A histidine that normally helps hold a copper ion lies among the surface loops of plastocyanin B from black poplar (Populus nigra). This protein's plastocyanin-like domain is the target of a 93-residue minibinder. All structures and outcomes here are computed predictions, untested by experiment.

Target sequence: VDVLLGADDGSLAFVPSEFSVPAGEKIVFKNNAGFPHNVLFDEDAVPSGVDVSKISMSEEDLLNAKGETFEVALSDKGEYTFYCSPHQGAGMVGKVIVN

Starting binder: RYAKLIKNLRDVVKAVKSGEYSAGNAYYFVDWAYEVYVERTPDEYFTDEEREIIDEIKDDLDKIKRKGSASEDTILRILYLLIRLLESALARQ

A model of the two together, with the target as the first chain:
Amino acid sequence: VDVLLGADDGSLAFVPSEFSVPAGEKIVFKNNAGFPHNVLFDEDAVPSGVDVSKISMSEEDLLNAKGETFEVALSDKGEYTFYCSPHQGAGMVGKVIVN
Amino acid sequence: RYAKLIKNLRDVVKAVKSGEYSAGNAYYFVDWAYEVYVERTPDEYFTDEEREIIDEIKDDLDKIKRKGSASEDTILRILYLLIRLLESALARQ
């Protein structure tokens, strides 16, 4: 599953912002526009027992160039909320449902 | 740590100047950078000269908040002040 970091018009958004994936399927976050971006999972909005540090970028790490990627696979079923920390205040937040 | 952040800040300066990163969107980035690298750092870590730079950054951020909009010039000034602050801290480590 491919997810854009920043819409083509420069809007601070994940595209798509909500989606489903099978457990274990790779999610590819691709830097597209309006960067810099990163991807962190919200420890208060993931399935019980999930260690967000294992699936998140470091808050200080950034994707600064078009086409750079961050890849993750989620094995625990449930709902996960993720965000771009520099742009969380702008509403750059997403949700993935792992089946 | 600081060297990578300074590089990131310089890349953001280029993106703002090129128009690839709007001033309005870049405001969120500079506000986040101020929180992470300044507000989360104990005050005693910074020198008096560095705290003066921090005060200038805060004044510029407050000005944007008061006006409800960010100019490119103000965003670039904040970015250069952040770079200057972190270069000062790096040089004394």

Initially, binder Tyr21 hydrogen-bonds to that histidine, target His87, while binder Tyr28, Phe29 and Trp32 cover the largely nonpolar surface nearby. Binder Arg1, Lys4 and Arg40 form salt bridges with target Glu60, Asp61 and Glu59, respectively. Each variant is compared with the parent sequence, the best design so far.

What happens on changing binder tyrosine 21 to leucine? This loop residue lies against target Gly34, Phe35, Pro36 and His87. Predicted affinity is about the same, and the parent sequence stays. Leucine only grazes Gly34, and contacts shift elsewhere, suggesting that the His87 hydrogen bond is dispensable.

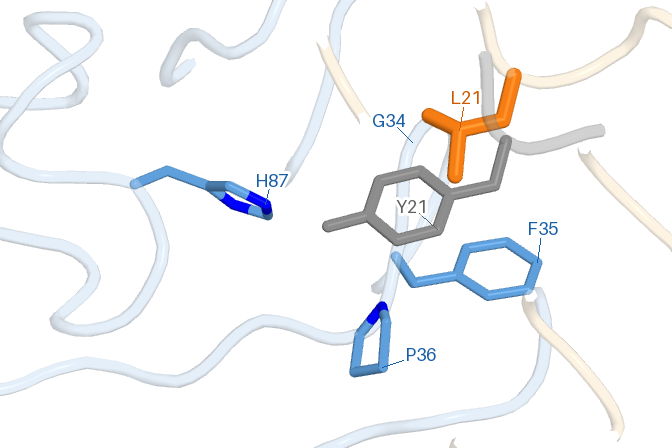
Tyrosine 21 to leucine near target Gly34, Phe35, Pro36 and His87, with the old side chain gray, the new one orange and target residues blue. Only one of the repeated predictions is pictured each time, with dashes for its possible hydrogen bonds; a bond that most other predictions lack is treated as absent in the text.

What about its loop neighbor, glutamate 20 to tyrosine? The glutamate hardly reaches target Gly34. Predicted affinity decreases. Tyrosine meets target Phe35 and hydrogen-bonds to the backbone of target Asn32, gains that leave the decline unexplained.

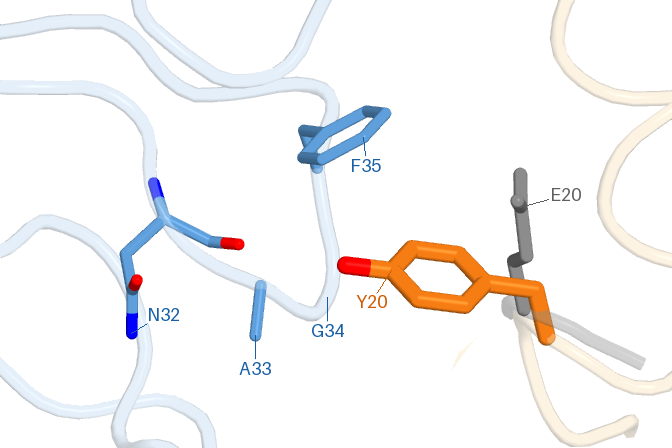
Glutamate 20 to tyrosine, beside target Asn32, Gly34 and Phe35.

Does changing arginine 51 to lysine matter? This residue in the binder's third helix has no lasting target contact. The substitution is predicted to be harmless, but is not kept. Lysine preserves the charge and likewise stays off the target.

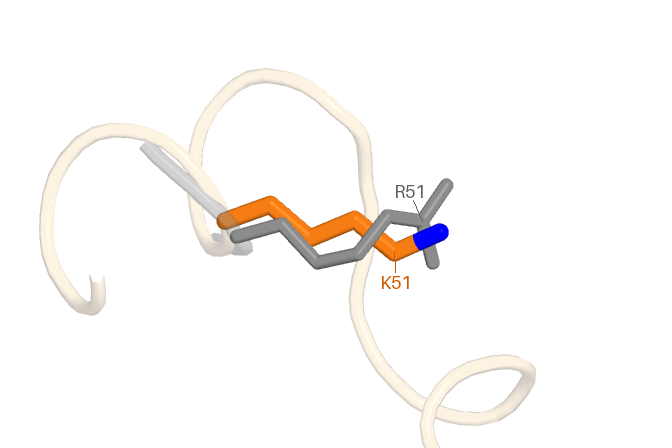
Arginine 51 to lysine, with no target residue close enough to draw.

How does the binder's second helix take asparagine 25 to tryptophan? The asparagine touches target Leu12 and hydrogen-bonds to the backbone of target Gly10. This variant is expected to be a weaker binder. Tryptophan contacts target Leu12 and Ala90, but the added surface apparently cannot replace a small polar group's fit against the backbone.

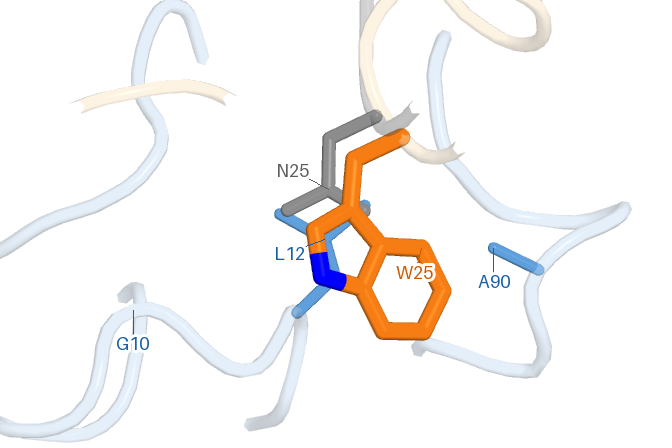
Asparagine 25 to tryptophan, with target Gly10, Leu12 and Ala90.

And asparagine 25 to valine, beside the same Gly10 and Leu12? Predicted affinity falls sharply. Valine only brushes Leu12, and the binder's hydrogen bonds to target Gly10 and His87 disappear. It probably gives up asparagine's polar fit without offering tryptophan's packing in return.

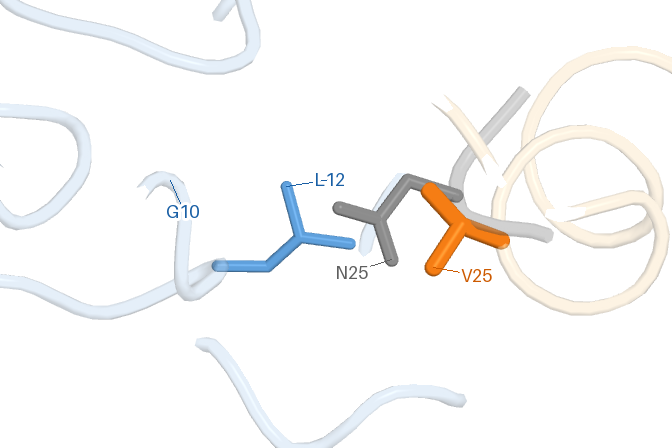
Asparagine 25 to valine, with target Gly10 and Leu12.

What follows from asparagine 8 to serine in the binder's first helix? The asparagine rests on target Leu62 and hydrogen-bonds to target Asn64. Predicted affinity increases, and this becomes the parent sequence. Serine keeps the hydrogen bond without leaning on Leu62, so a shorter polar side chain may fit more comfortably.

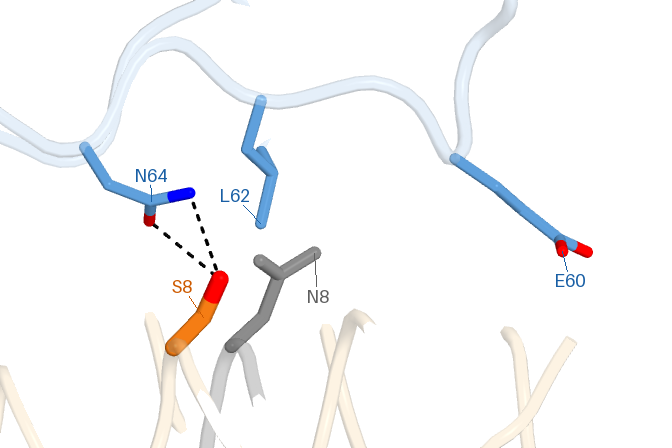
Asparagine 8 to serine, near target Glu60, Leu62 and Asn64.

How does valine 36 to leucine fare? From the binder's second helix, the valine touches target Glu60. The substitution is predicted to be harmful. Leucine reaches target Glu59 as well, while binder Arg1 loses its packing against Glu60. Extra nonpolar bulk may be unwelcome among these charges.

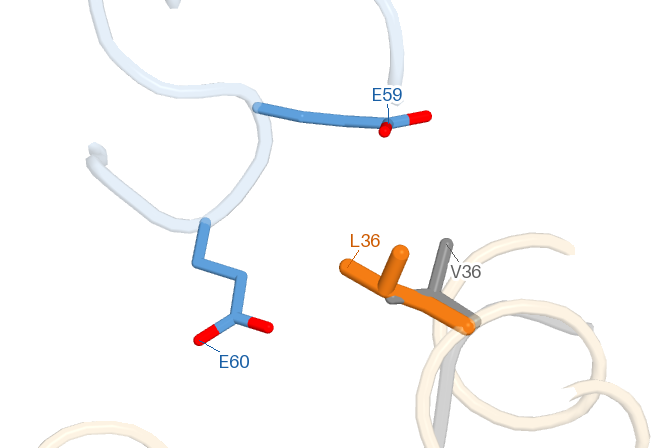
Valine 36 to leucine, beside target Glu59 and Glu60.

What does tyrosine 37 to arginine do, one position along? The tyrosine lies against target Glu60 and hydrogen-bonds to it. Predicted affinity decreases greatly. Arginine forms a salt bridge with Glu60, but binder Arg1 loses its own, and binder Asn25 loses its bond to target Gly10. The arginines may be competing for one partner.

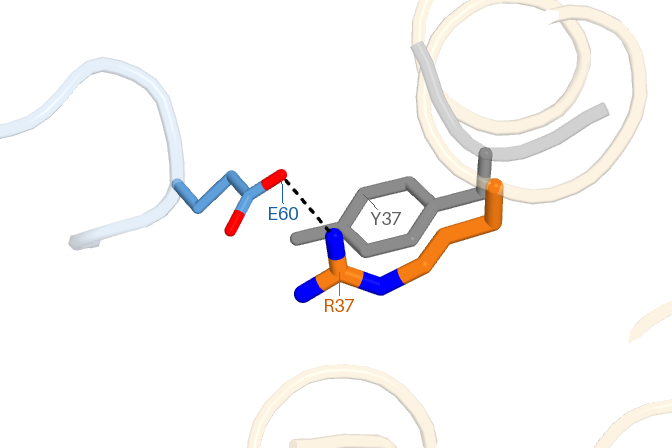
Tyrosine 37 to arginine, beside target Glu60.

How does tyrosine 21 to leucine behave with binder Ser8 in place? Here the tyrosine touches target Gly34 and hydrogen-bonds to target His87. Predicted affinity rises, and leucine is carried forward. It settles against target Phe35, as do binder Ala15 and Glu20, and Glu20 hydrogen-bonds to the Gly34 backbone. This rearrangement seems to outweigh losing the bond from binder Asn25 to target Gly10. The same substitution was neutral earlier, so its effect appears to depend on context.

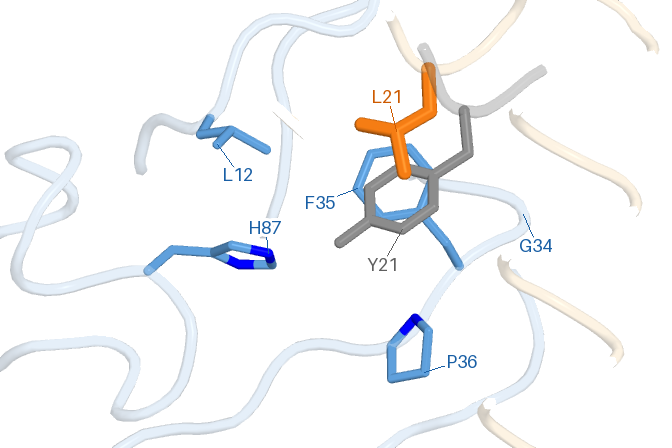
Tyrosine 21 to leucine, among target Leu12, Gly34, Phe35, Pro36 and His87.

What comes of changing leucine 21 to valine? The leucine's partner is target Phe35. A much weaker binder is expected. Valine scarcely reaches target Gly34 and Phe35, binder Ala15 leaves Phe35, and binder Glu20 loses its hydrogen bond. A shorter side chain that branches near the backbone seems unable to support the arrangement.

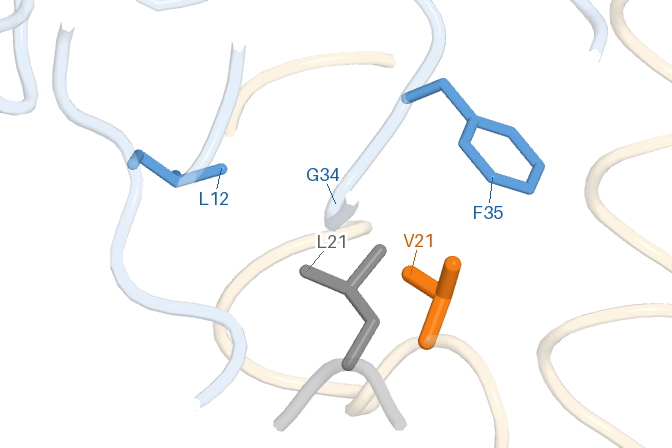
Leucine 21 to valine, with target Leu12, Gly34 and Phe35.

What is the effect of tryptophan 32 to tyrosine in the binder's second helix? The tryptophan spans target Leu62, Ser85 and Pro86. Predicted affinity falls steeply. Tyrosine gains a hydrogen bond to the backbone of target Glu59 but loses Leu62, and binder Ala15 and Glu20 come away from target Phe35. The broader ring system is probably needed to bridge these loops.

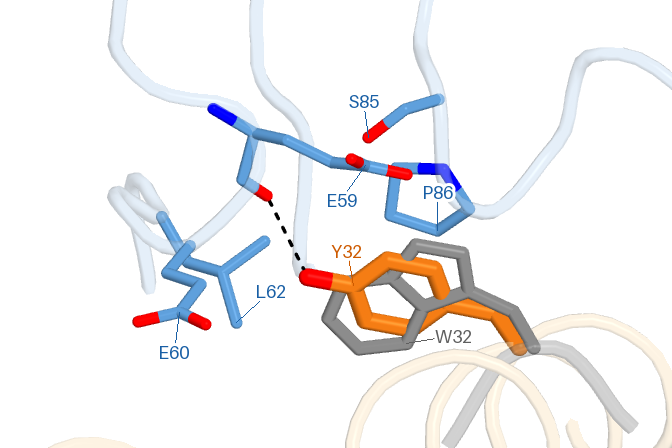
Tryptophan 32 to tyrosine, near target Glu59, Leu62, Ser85 and Pro86.

What about phenylalanine 29 to methionine, a helical turn away? The ring sits among target Pro36, Leu62 and Pro86. This substitution is predicted to be harmful. Methionine keeps the prolines but misses Leu62, and binder Trp32 loses target Ser85. A flexible chain likely fills this space less well than a flat ring.

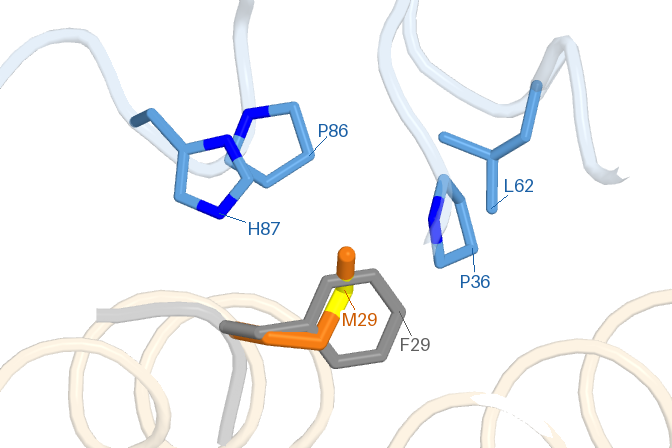
Phenylalanine 29 to methionine, among target Pro36, Leu62, Pro86 and His87.

Does changing glutamate 50 to aspartate matter? This position in the binder's third helix makes no consistent target contact. Predicted affinity decreases. Aspartate also stays off the target, yet binder Ala15 and Glu20 lose their hold on target Phe35. The contacts do not explain this distant effect.

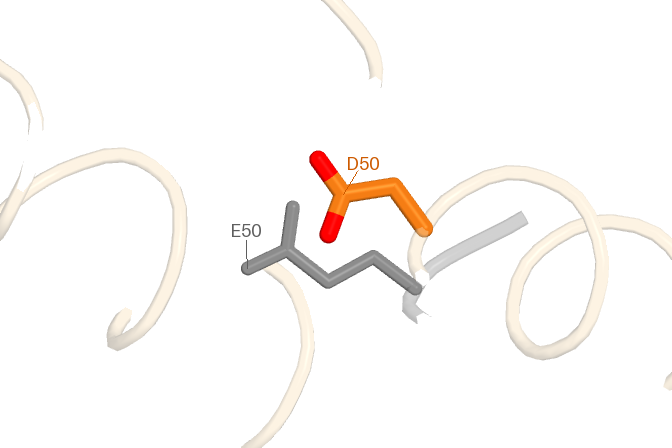
Glutamate 50 to aspartate, with no target residue near enough to show.

How does leucine 21 to isoleucine turn out? This replaces the binder side chain resting on target Phe35 with its isomer. The substitution is predicted to be very harmful. Isoleucine touches target Gly34 instead, and binder Ala15 and Glu20 leave Phe35. Like valine, it branches next to the backbone, suggesting that shape matters beyond nonpolar character alone.

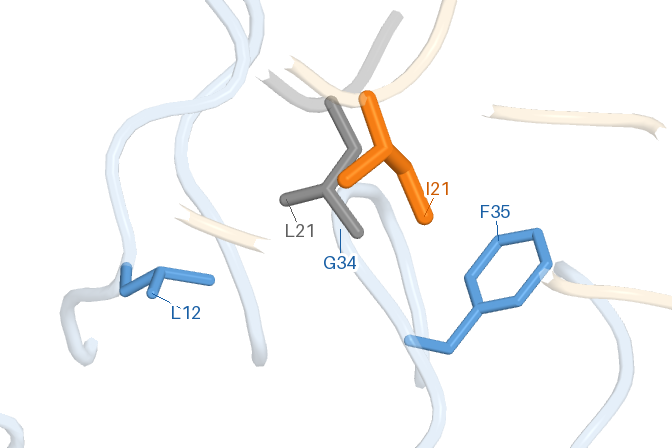
Leucine 21 to isoleucine, with target Leu12, Gly34 and Phe35.

What does aspartate 11 to valine do in the binder's first helix? The aspartate makes only glancing contact with target Gly34 and Asn64. This variant is expected to be a stronger binder and becomes the parent sequence. Valine sits against Asn64, and the benefit could come from that contact or from removing a charge facing an acidic target.

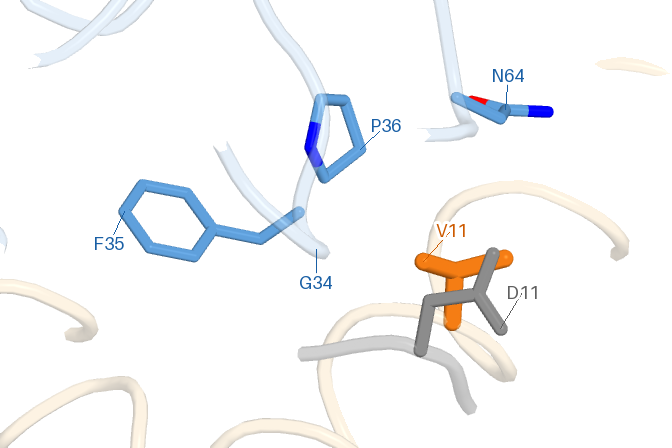
Aspartate 11 to valine, near target Gly34, Phe35, Pro36 and Asn64.

How does glutamate 20 to tyrosine fare in this parent sequence? The binder's glutamate now lies against target Gly34 and Phe35 and hydrogen-bonds to the Gly34 backbone. Predicted affinity falls. Tyrosine merely skims Phe35, and binder Val11 loses target Asn64. The missing hydrogen bond may contribute, but tyrosine was also unfavorable before that bond existed, so its bulk may suit this loop poorly.

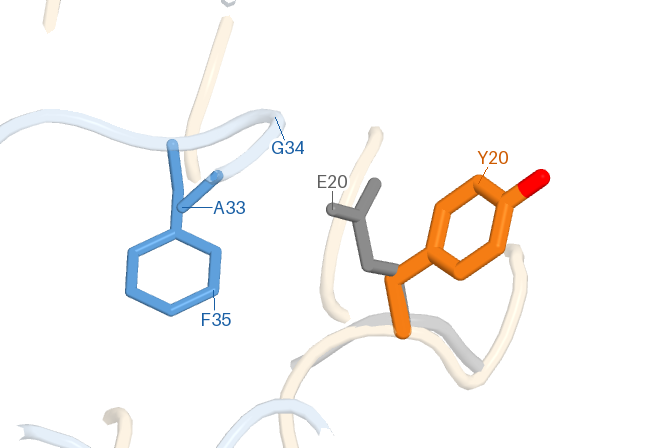
Glutamate 20 to tyrosine, beside target Ala33, Gly34 and Phe35.

What happens with binder valine 11 to leucine? The valine touches target Asn64. Predicted affinity is essentially unchanged, and valine stays. Leucine makes the same contact, so its extra carbon seems to add nothing.

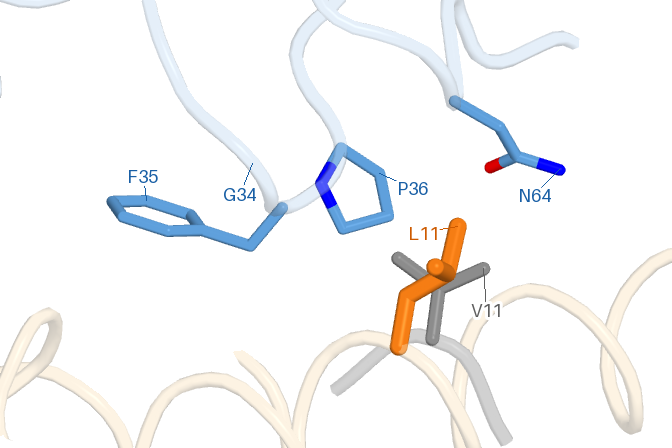
Valine 11 to leucine, near target Gly34, Phe35, Pro36 and Asn64.

And valine 11 to alanine, shortening the side chain that meets target Asn64? This is predicted to be harmless, and valine again stays. Alanine loses Asn64 and only brushes target Gly34 and Phe35. Since alanine, valine and leucine fare alike, the earlier gain probably comes from removing aspartate.

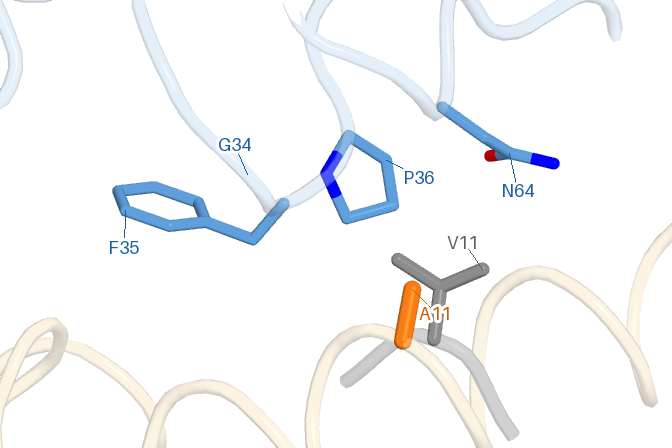
Valine 11 to alanine, near target Gly34, Phe35, Pro36 and Asn64.

The best design overall combines asparagine 8 to serine, tyrosine 21 to leucine and aspartate 11 to valine. It is expected to be a much stronger binder than the starting design, and its interface is modelled with confidence.

Final binder: RYAKLIKSLRVVVKAVKSGELSAGNAYYFVDWAYEVYVERTPDEYFTDEEREIIDEIKDDLDKIKRKGSASEDTILRILYLLIRLLESALARQ

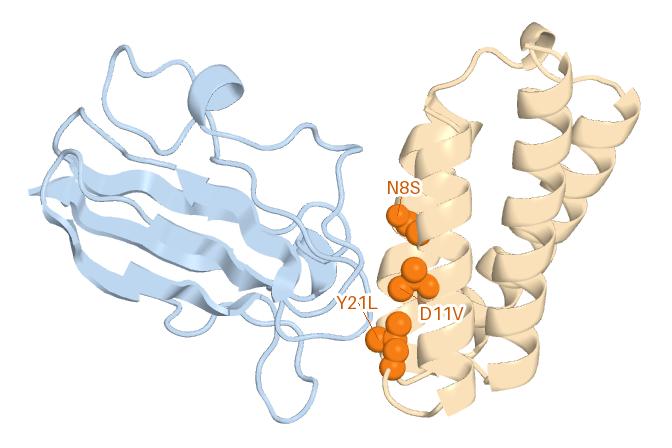
The whole final complex, with the target pale blue, the binder pale orange and side chains that differ from the start as orange spheres.

Against this target, the predictions favor an aromatic center, with binder Phe29 and Trp32 together covering target Pro36, Leu62, Ser85 and Pro86. Around target Gly34 and Phe35, they favor binder Leu21 and Glu20, accompanied by Ala15. Small polar side chains suit binder position 8, where serine bonds to target Asn64, and position 25, where asparagine outperforms tryptophan and valine. Binder position 11 accepts nonpolar residues of several sizes in preference to aspartate. Binder Arg1, Lys4 and Arg40 pair with the target's acidic Glu59 to Asp61 stretch, although no variant tests them directly.

In the binder, the predictions argue against valine or isoleucine at 21, tyrosine at 20 or 32, methionine at 29, leucine at 36, and an arginine at 37 that may compete for an occupied carboxylate. They also favor keeping Glu50, even though it lies outside the interface.